# Interface swaps in a minibinder against a CHRD domain-containing protein

The target was the CHRD domain-containing protein from Chryseobacterium lacus.

Target sequence: MKRINTSAKKVRIGLLLMLTAAVGVWSSCKERDEDPNESVSVLFNVTGSPGVQLKAVVTQIGTVQGTVYNFTPPGNTWSSQPQIIDTSVGAVHLSMTGQGASADSRAVLSIWINGEKKTSDTVKGINLMGKSVVSFLK

Starting binder: MSEKLREKLERVAKESDDIIDKAAAYVALGEAPITFLKGLLYPSFSKEERKRIAKRIEELLEYPDEYAKEMIKILLQ

Predicted structure:
């Protein structure tokens, strides 16, 4: 009883640890499909030069649309709140229209992923229209 | 789409003083989702202006693809 119980515990514990490690490895390997999907933070920004009047901003996250038609004075800039998304949505899009004060008026569209600027698209003129996109597809 | 056509469309989108041309060029470039039409173009233009955009897309493209055809269809609703 004592000798068998003591030896059996040490051998059984060793075998369980080895079996547990092997099962853990196999289970992990079985479920290691290369799915590049992850959670990221997205922020959309439109920055127009002084005197630009933003008219519309449209965002899209996968198939979900956001729209903005009213802007806080002076009305030349707009920024979304950061939001957490899953990259399985495939892409995010930003588009805008605005009225420039002159032919030299500009607007910069930018999309920020995890605090890093991924796009910077500049448009110019009295009639401002732009779009920007980040694709997560490979 | 040929490189020459893409360069022309990008120039129209950036440089035209005509908002109808700009809208048509962005659609013709082909990377905007349907929500671009519904959220931006459809609310921003009158029915008459949308007809002008649709016609201009056809003028800018020699062979409209299925995306362009669907965008034109939505614009004309």
């Amino acid at each position: 009883m004592k000798r068998i119980n003591t030896s059996a515990k040490k051998v059984r514990i060793g075998l369980l640890l080895m079996l547990t490690a092997a099962v853990g490895v196999w289970s992990s390997c079985k479920e290691r499909d290369e799915d590049p999907n992850e959670s990221v933070s997205v922020l959309f920004n439109v920055t127009g030069s002084p005197g630009v009047q933003l008219k519309a901003v449209v965002t899209q996250i996968g198939t979900v649309q956001g729209t903005v038609y009213n802007f806080t004075p002076p009305g030349n800039t707009w920024s979304s709140q950061p939001q957490i998304i899953d990259t399985s949505v495939g892409a995010v899009h930003l588009s805008m229209t605005g009225q420039g004060a002159s032919a030299d008026s500009r607007a910069v569209l930018s999309i920020w992923i995890n605090g890093e600027k991924k796009t910077s698209d500049t448009v110019k003129g009295i009639n401002l229209m732009g779009k920007s996109v980040v694709s997560f597809l490979k | 789409m040929s490189e020459k056509l893409r360069e022309k469309l990008e120039r129209v989108a950036k440089e035209s003083d005509d908002i109808i041309d700009k809208a048509a060029a962005y659609v013709a470039l082909g990377e905007a989702p349907i929500t671009f039409l519904k959220g931006l173009l459809y609310p921003s233009f009158s029915k008459e202006e949308r007809k002008r955009i649709a016609k201009r897309i056809e003028e800018l493209l020699e062979y409209p693809d299925e995306y362009a055809k669907e965008m034109i269809k939505i614009l004309l609703q």

All structures and outcomes were computed, not measured, with each effect judged by comparing predicted interfaces.

## Threonine 35 to serine, glycine 39 to alanine, leucine 41 to glutamine

All three swaps fell in the binder's third helix. Thr35 hydrogen-bonded to the target's Gln60 and lay against Gln65, Gly39 made a backbone hydrogen bond to target Tyr69, and Leu41 rested on target Met129.

Computed binding went down from the starting design, which remained the incumbent. The variant could not be placed reliably on the target, and no single swap could be blamed.

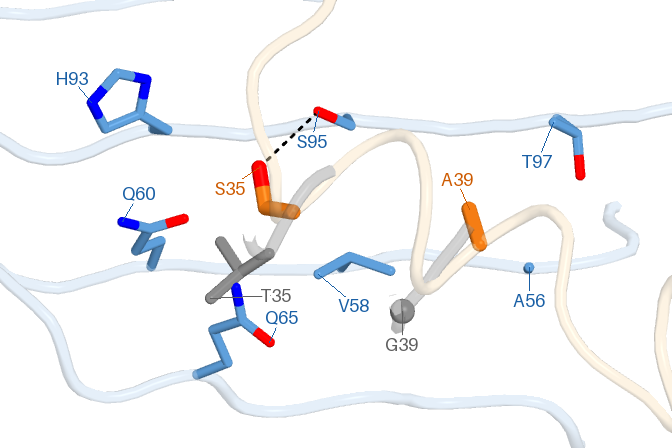
Threonine 35 to serine and glycine 39 to alanine near target Val58, Gln60 and Gln65, with old side chains gray, new ones orange and target residues blue. Throughout, dashed lines are the polar contacts of just the one model drawn; the description keeps to bonds found in a majority of the models.

## Alanine 23 to leucine, proline 43 to serine

Ala23, in the binder's second helix, sat against the target's Met129, while Pro43, in the third, grazed target Tyr69.

This variant scored far below the incumbent and had no dependable pose. Leucine may have crowded a space sized for a methyl group, though the serine was not tested separately.

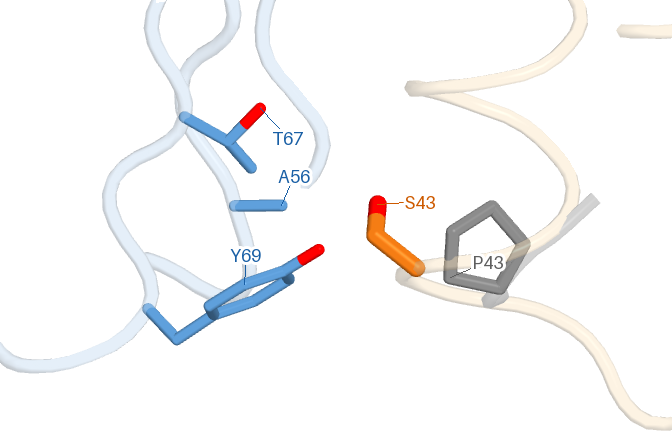
Proline 43 to serine, with target Ala56, Thr67 and Tyr69.

## Aspartate 17 to asparagine, isoleucine 19 to leucine

The binder's loop residue Asp17 made a backbone hydrogen bond to target Asn127. Nearby, Ile19 covered the target's Asn127 and Met129.

Conservative as the swaps were, computed binding fell. The modelled placement was too uncertain to show why.

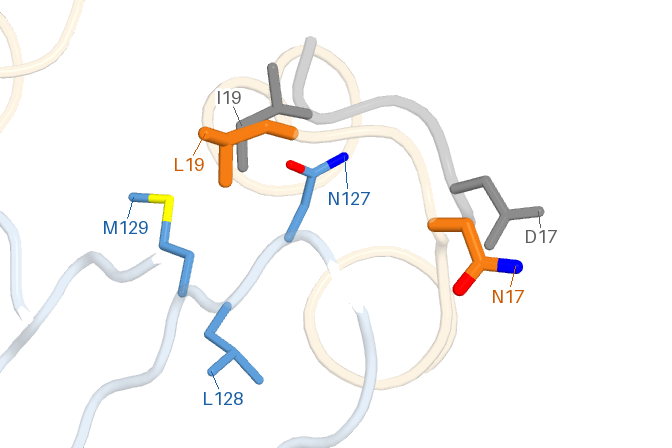
Aspartate 17 to asparagine and isoleucine 19 to leucine, beside target Asn127, Leu128 and Met129.

## Threonine 35 to serine

Alone, this swap kept the hydroxyl but removed a methyl group from the binder residue lying against target Gln60 and Gln65.

It scored below the incumbent, again without a trustworthy pose. The methyl may have helped seat the helix in the starting arrangement.

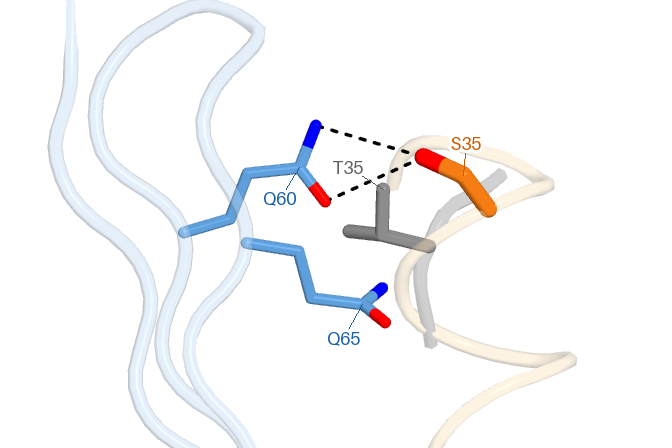
Threonine 35 to serine, with target Gln60 and Gln65.

## Threonine 35 to serine, phenylalanine 36 to histidine, leucine 37 to tryptophan

Here the serine came with two neighboring swaps. In the incumbent, Thr35 engaged the target's Gln60 and Gln65, Phe36 leaned on target Ser95, and Leu37 had no lasting contact.

Computed binding went up sharply, and this variant became the incumbent. The binder shifted on the target. His36 lay across target Val58, Gln60, His93, Leu94 and Ser95, hydrogen-bonding to the last, while Trp37 reached target Lys131. Ser35 hydrogen-bonded to target Gln60 and, through backbone, to Gln65. Binder Glu31 lost its salt bridge to Lys131, and Phe45 left target Met129.

Histidine plausibly suited this partly polar strand surface, and tryptophan offered the lysine's long side chain a broad face. The gain, however, belonged to the three swaps together.

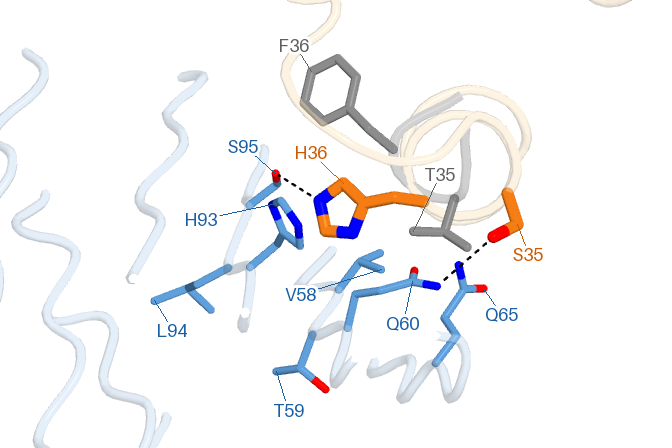
Phenylalanine 36 to histidine and threonine 35 to serine, among target Val58, Gln60, Gln65, His93 and Ser95.

## Histidine 36 to phenylalanine

This swap restored the original residue where binder His36 spanned the target's strands and hydrogen-bonded to its Ser95.

The variant scored below the incumbent. Phenylalanine covered the same patch and added target Thr59 and Lys131, but could not make the hydrogen bond, and the binder's Glu31 and Ala32 let go of target His93. Histidine therefore contributed in its own right, probably because polarity mattered here more than extra coverage.

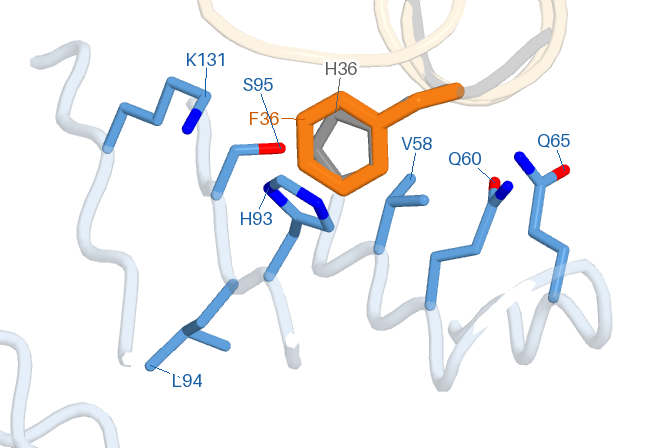
Histidine 36 to phenylalanine, with the old binder laid onto the new pose, near target Val58, His93, Ser95 and Lys131.

## Glycine 39 to tyrosine, leucine 41 to serine

Binder Gly39 offered only its backbone hydrogen bond to target Tyr69, and Leu41 by now just brushed target Met129.

Computed binding held about level, so neither swap was kept. Tyr39 retained the backbone bond and lay on the target's Val58, Gln65 and Thr67, while Ser41 made no steady contact. Losses elsewhere, including binder Tyr26's hydrogen bond to the Met129 backbone, may have offset the new packing.

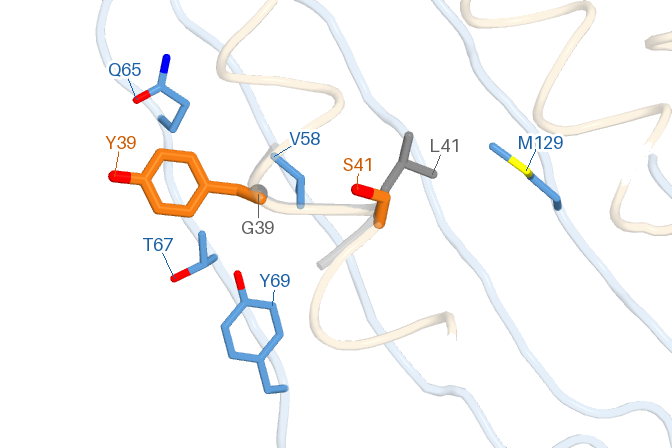
Glycine 39 to tyrosine and leucine 41 to serine, with target Val58, Gln65, Thr67, Tyr69 and Met129.

## Tyrosine 26 to phenylalanine, leucine 40 to asparagine, serine 44 to threonine

Binder Tyr26 lay along target Met129, Gly130 and Lys131, hydrogen-bonding to the Met129 backbone. Leu40 nestled among the target's Ala56, Val58, Ser95, Met96 and Thr97, and Ser44 hydrogen-bonded to that threonine.

Computed binding dropped steeply. Phe26 kept its packing without the hydrogen bond, Asn40 made only a hydrogen bond to target Ser95, and Thr44 hardly reached the surface. Losing leucine's hydrophobic fit was the likeliest cause, although no swap was isolated.

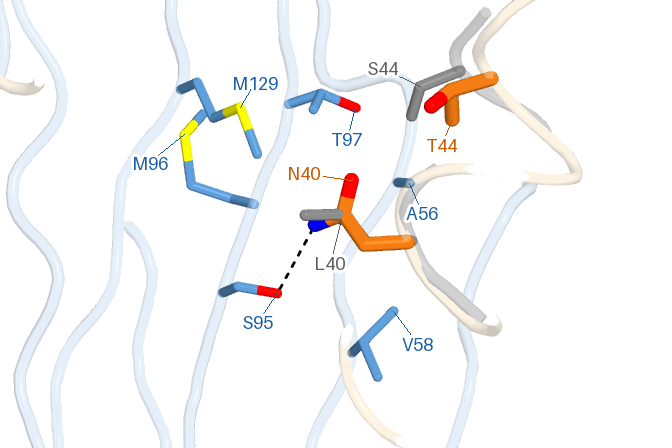
Leucine 40 to asparagine and serine 44 to threonine, facing target Ala56, Val58, Ser95, Met96 and Thr97.

## Glutamate 58 to arginine

This charge reversal lay in the binder's fourth helix, where Glu58 had no regular contact with the target.

The variant scored about even with the incumbent and was set aside. Arginine found no partner either. Binder Tyr26's hydrogen bond disappeared again, suggesting that this bond was dispensable.

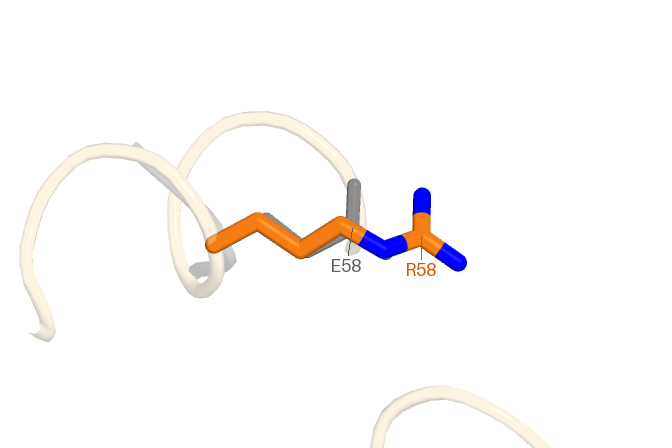
Glutamate 58 to arginine, with no target residue close enough to draw.

## Alanine 32 to glutamate, glycine 39 to alanine

Ala32, in the loop before the binder's third helix, touched target His93. Gly39 still made its backbone bond to target Tyr69.

Computed binding rose, and both swaps passed into a new incumbent. Glu32 hydrogen-bonded to target His93 and formed a salt bridge with Lys131, which binder Glu31 also re-engaged. Ala39 kept the backbone bond and set its methyl on target Val58. Charge pairing and a better-filled helix face could each have helped.

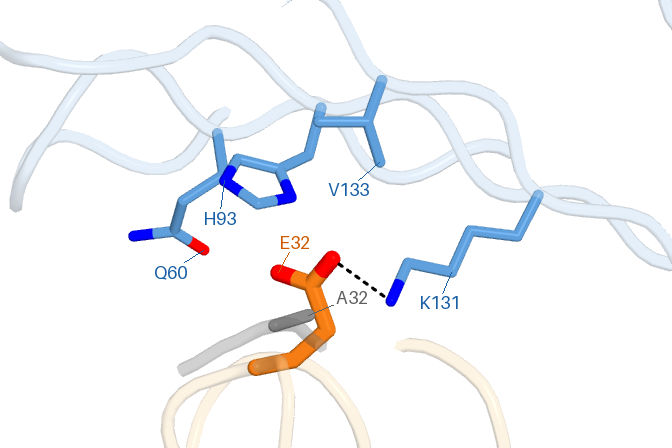
Alanine 32 to glutamate, near target Gln60, His93, Lys131 and Val133.

## Serine 35 to glutamate, proline 43 to lysine, serine 44 to alanine

Binder Ser35 had a backbone hydrogen bond to target Gln65, Pro43 rested on target Tyr69, and Ser44 hydrogen-bonded to target Thr97.

Computed binding hardly moved, and the incumbent stood. Glu35 and Lys43 preserved their predecessors' contacts, while Ala44 still touched Thr97 without the hydrogen bond. These positions seemed tolerant, unless opposing effects cancelled.

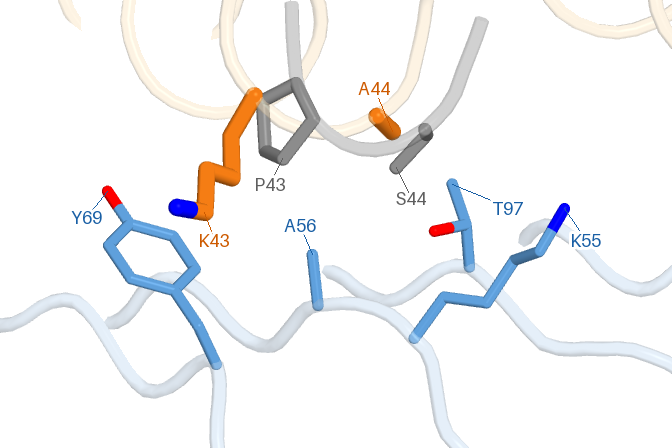
Serine 44 to alanine and proline 43 to lysine, with target Lys55, Ala56, Tyr69 and Thr97.

## Leucine 5 to glutamate

Leu5 sat in the binder's first helix and made no persistent contact with the target.

The variant scored much like the incumbent and was not retained. Glutamate also stayed clear of the target, which probably explained the indifference.

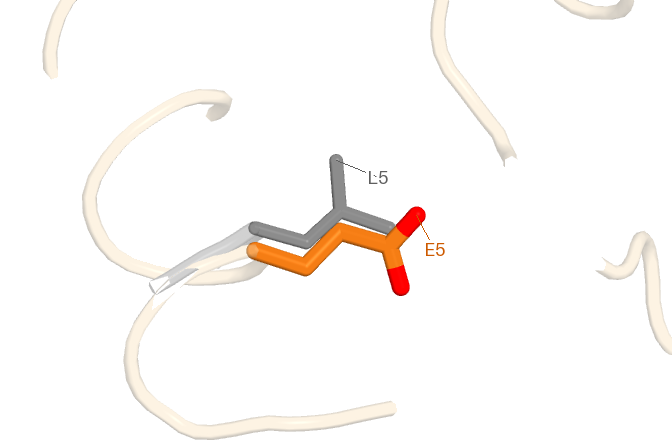
Leucine 5 to glutamate, too far from the target for any of its residues to be drawn.

## Proline 43 to alanine

This time the swap at binder position 43 stood alone, replacing the ring that lay against target Tyr69.

It scored above the incumbent and took its place. Ala43 only skimmed the target's Ala56, Val68 and Asn70, and binder Ala39 lost its bond to Tyr69. Farther off, the binder's Asp17 and Tyr26 regained hydrogen bonds to target Asn127 and Met129, and Pro33 returned to target His93.

Alanine favors helices and may have let this one settle better. The contacts did not fully explain the gain, since the same ones had returned in the lysine variant without benefit.

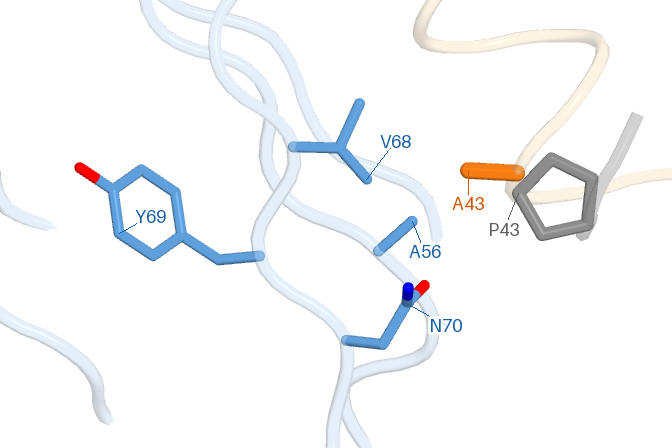
Proline 43 to alanine, beside target Ala56, Val68, Tyr69 and Asn70.

## Isoleucine 19 to asparagine, histidine 36 to asparagine, tryptophan 37 to serine

Binder Ile19 covered target Asn127 and Met129, His36 stretched over the strands around target Ser95, and Trp37 lay on target Met129 and Lys131.

The result scored far below the incumbent. Asn19 lost Met129, and Ser37 had no stable contact. Asn36 kept the hydrogen bonds to target Gln60 and Ser95 but none of histidine's packing. Hydrogen bonds apparently could not make up for so much lost surface across the three sites.

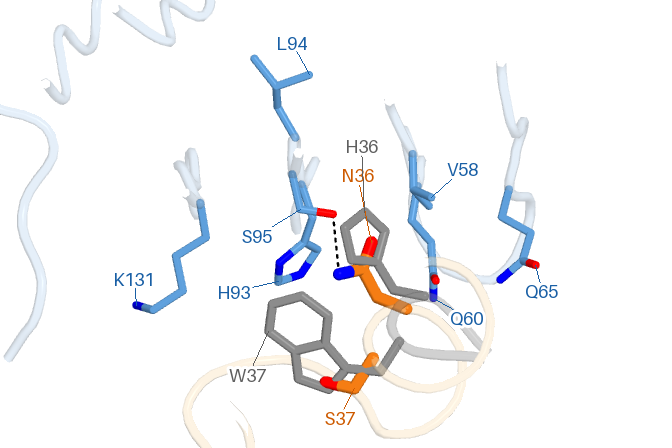
Histidine 36 to asparagine and tryptophan 37 to serine, with target Val58, Gln60, His93, Ser95 and Lys131.

## Glutamate 31 to tyrosine

Glu31, in the binder's loop, formed a salt bridge with the target's Lys131.

Computed binding was essentially unchanged, and glutamate stayed. Tyr31 made only glancing contact with the lysine. The bridge was probably expendable because binder Glu32 paired with the same charge.

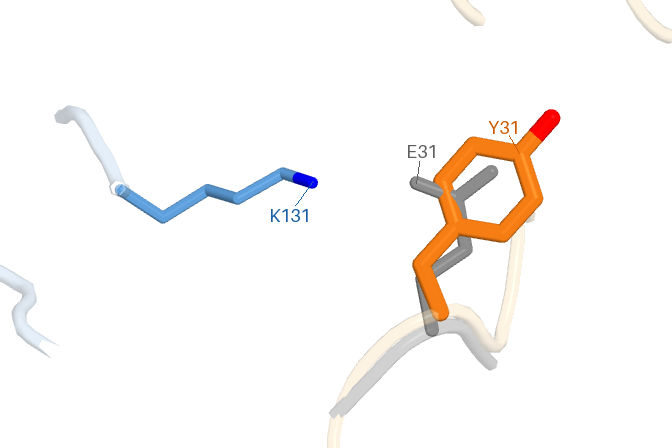
Glutamate 31 to tyrosine, next to target Lys131.

## Serine 35 to glutamate, leucine 41 to isoleucine, alanine 43 to glycine

Binder Ser35 hydrogen-bonded to target Gln60. Leu41 had slight contact with target Met129, as did Ala43 with target Ala56, Val68 and Asn70.

The variant scored on a par with the incumbent, which was kept. Glu35 made a backbone bond to target Gln65 instead, Ile41 had no steady partner, and Gly43 remained marginal. Little packing had been at stake, which may explain the tie.

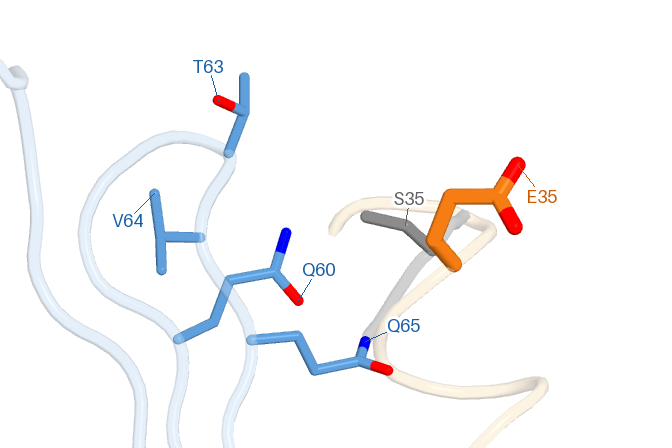
Serine 35 to glutamate, near target Gln60, Thr63, Val64 and Gln65.

## Glutamate 31 to histidine, glutamate 32 to aspartate, histidine 36 to lysine

Both binder glutamates formed salt bridges with target Lys131, and Glu32 also hydrogen-bonded to target His93. His36 covered the strand patch, bonding to target Gln60 and Ser95.

Computed binding stayed about the same, and none of the swaps was adopted. His31 scarcely met Lys131, while Asp32 preserved the salt bridge but lost His93. Lys36 kept the backbone bond to Gln60 and lay on His93 and Ser95 without a side-chain hydrogen bond. A polar residue long enough to pack thus seemed sufficient at 36 in this combination.

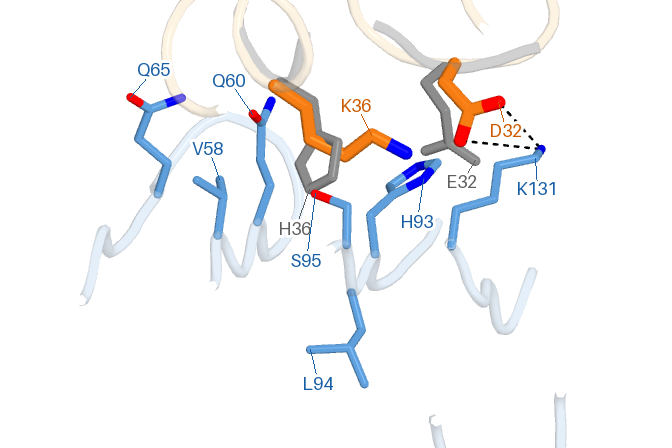
Histidine 36 to lysine and glutamate 32 to aspartate, with target Gln60, His93, Ser95 and Lys131.

## The best design and what the predictions favored

The best design carried six swaps: alanine 32 to glutamate, threonine 35 to serine, phenylalanine 36 to histidine, leucine 37 to tryptophan, glycine 39 to alanine and proline 43 to alanine. It scored far above the start, with a confidently predicted interface.

Final binder: MSEKLREKLERVAKESDDIIDKAAAYVALGEEPISHWKALLYASFSKEERKRIAKRIEELLEYPDEYAKEMIKILLQ

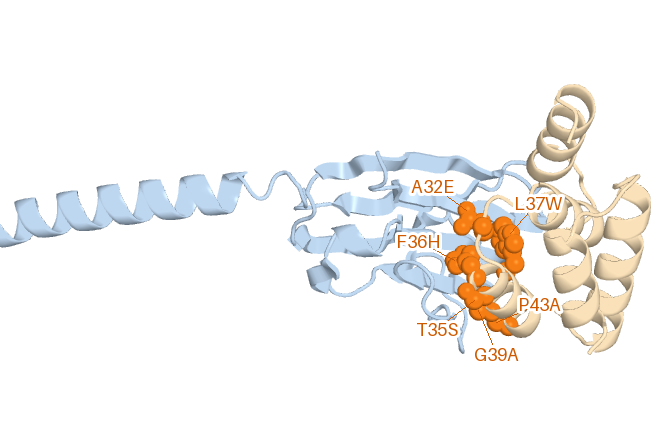
The whole final complex, with the target pale blue, the binder pale orange and side chains differing from the start as orange spheres.

The predictions favored a binder covering two neighboring patches. On the target strands bearing Val58, Ser95 and Thr97, they favored a hydrophobic leucine at binder position 40 and a polar side chain able to pack at 36, with histidine best supported. Alanine suited 39 and scored above proline at 43.

Around target Asn127, Met129 and Lys131, the best-scoring arrangement used binder Ile19, a small Ala23 and the aromatic Tyr26 and Trp37, with an acid at 32 to meet the lysine. Much of this evidence came from grouped swaps. Binder positions 5, 31 and 58 accepted the single swaps tried, while 35 became tolerant only after the pose shifted.

The changes to avoid were phenylalanine at 36 and combinations that put small polar residues in place of the packing side chains at 19, 36, 37 or 40. Enlarging Ala23 was also suspect. Computed binding withstood the loss of individual hydrogen bonds much better than the loss of that packed surface.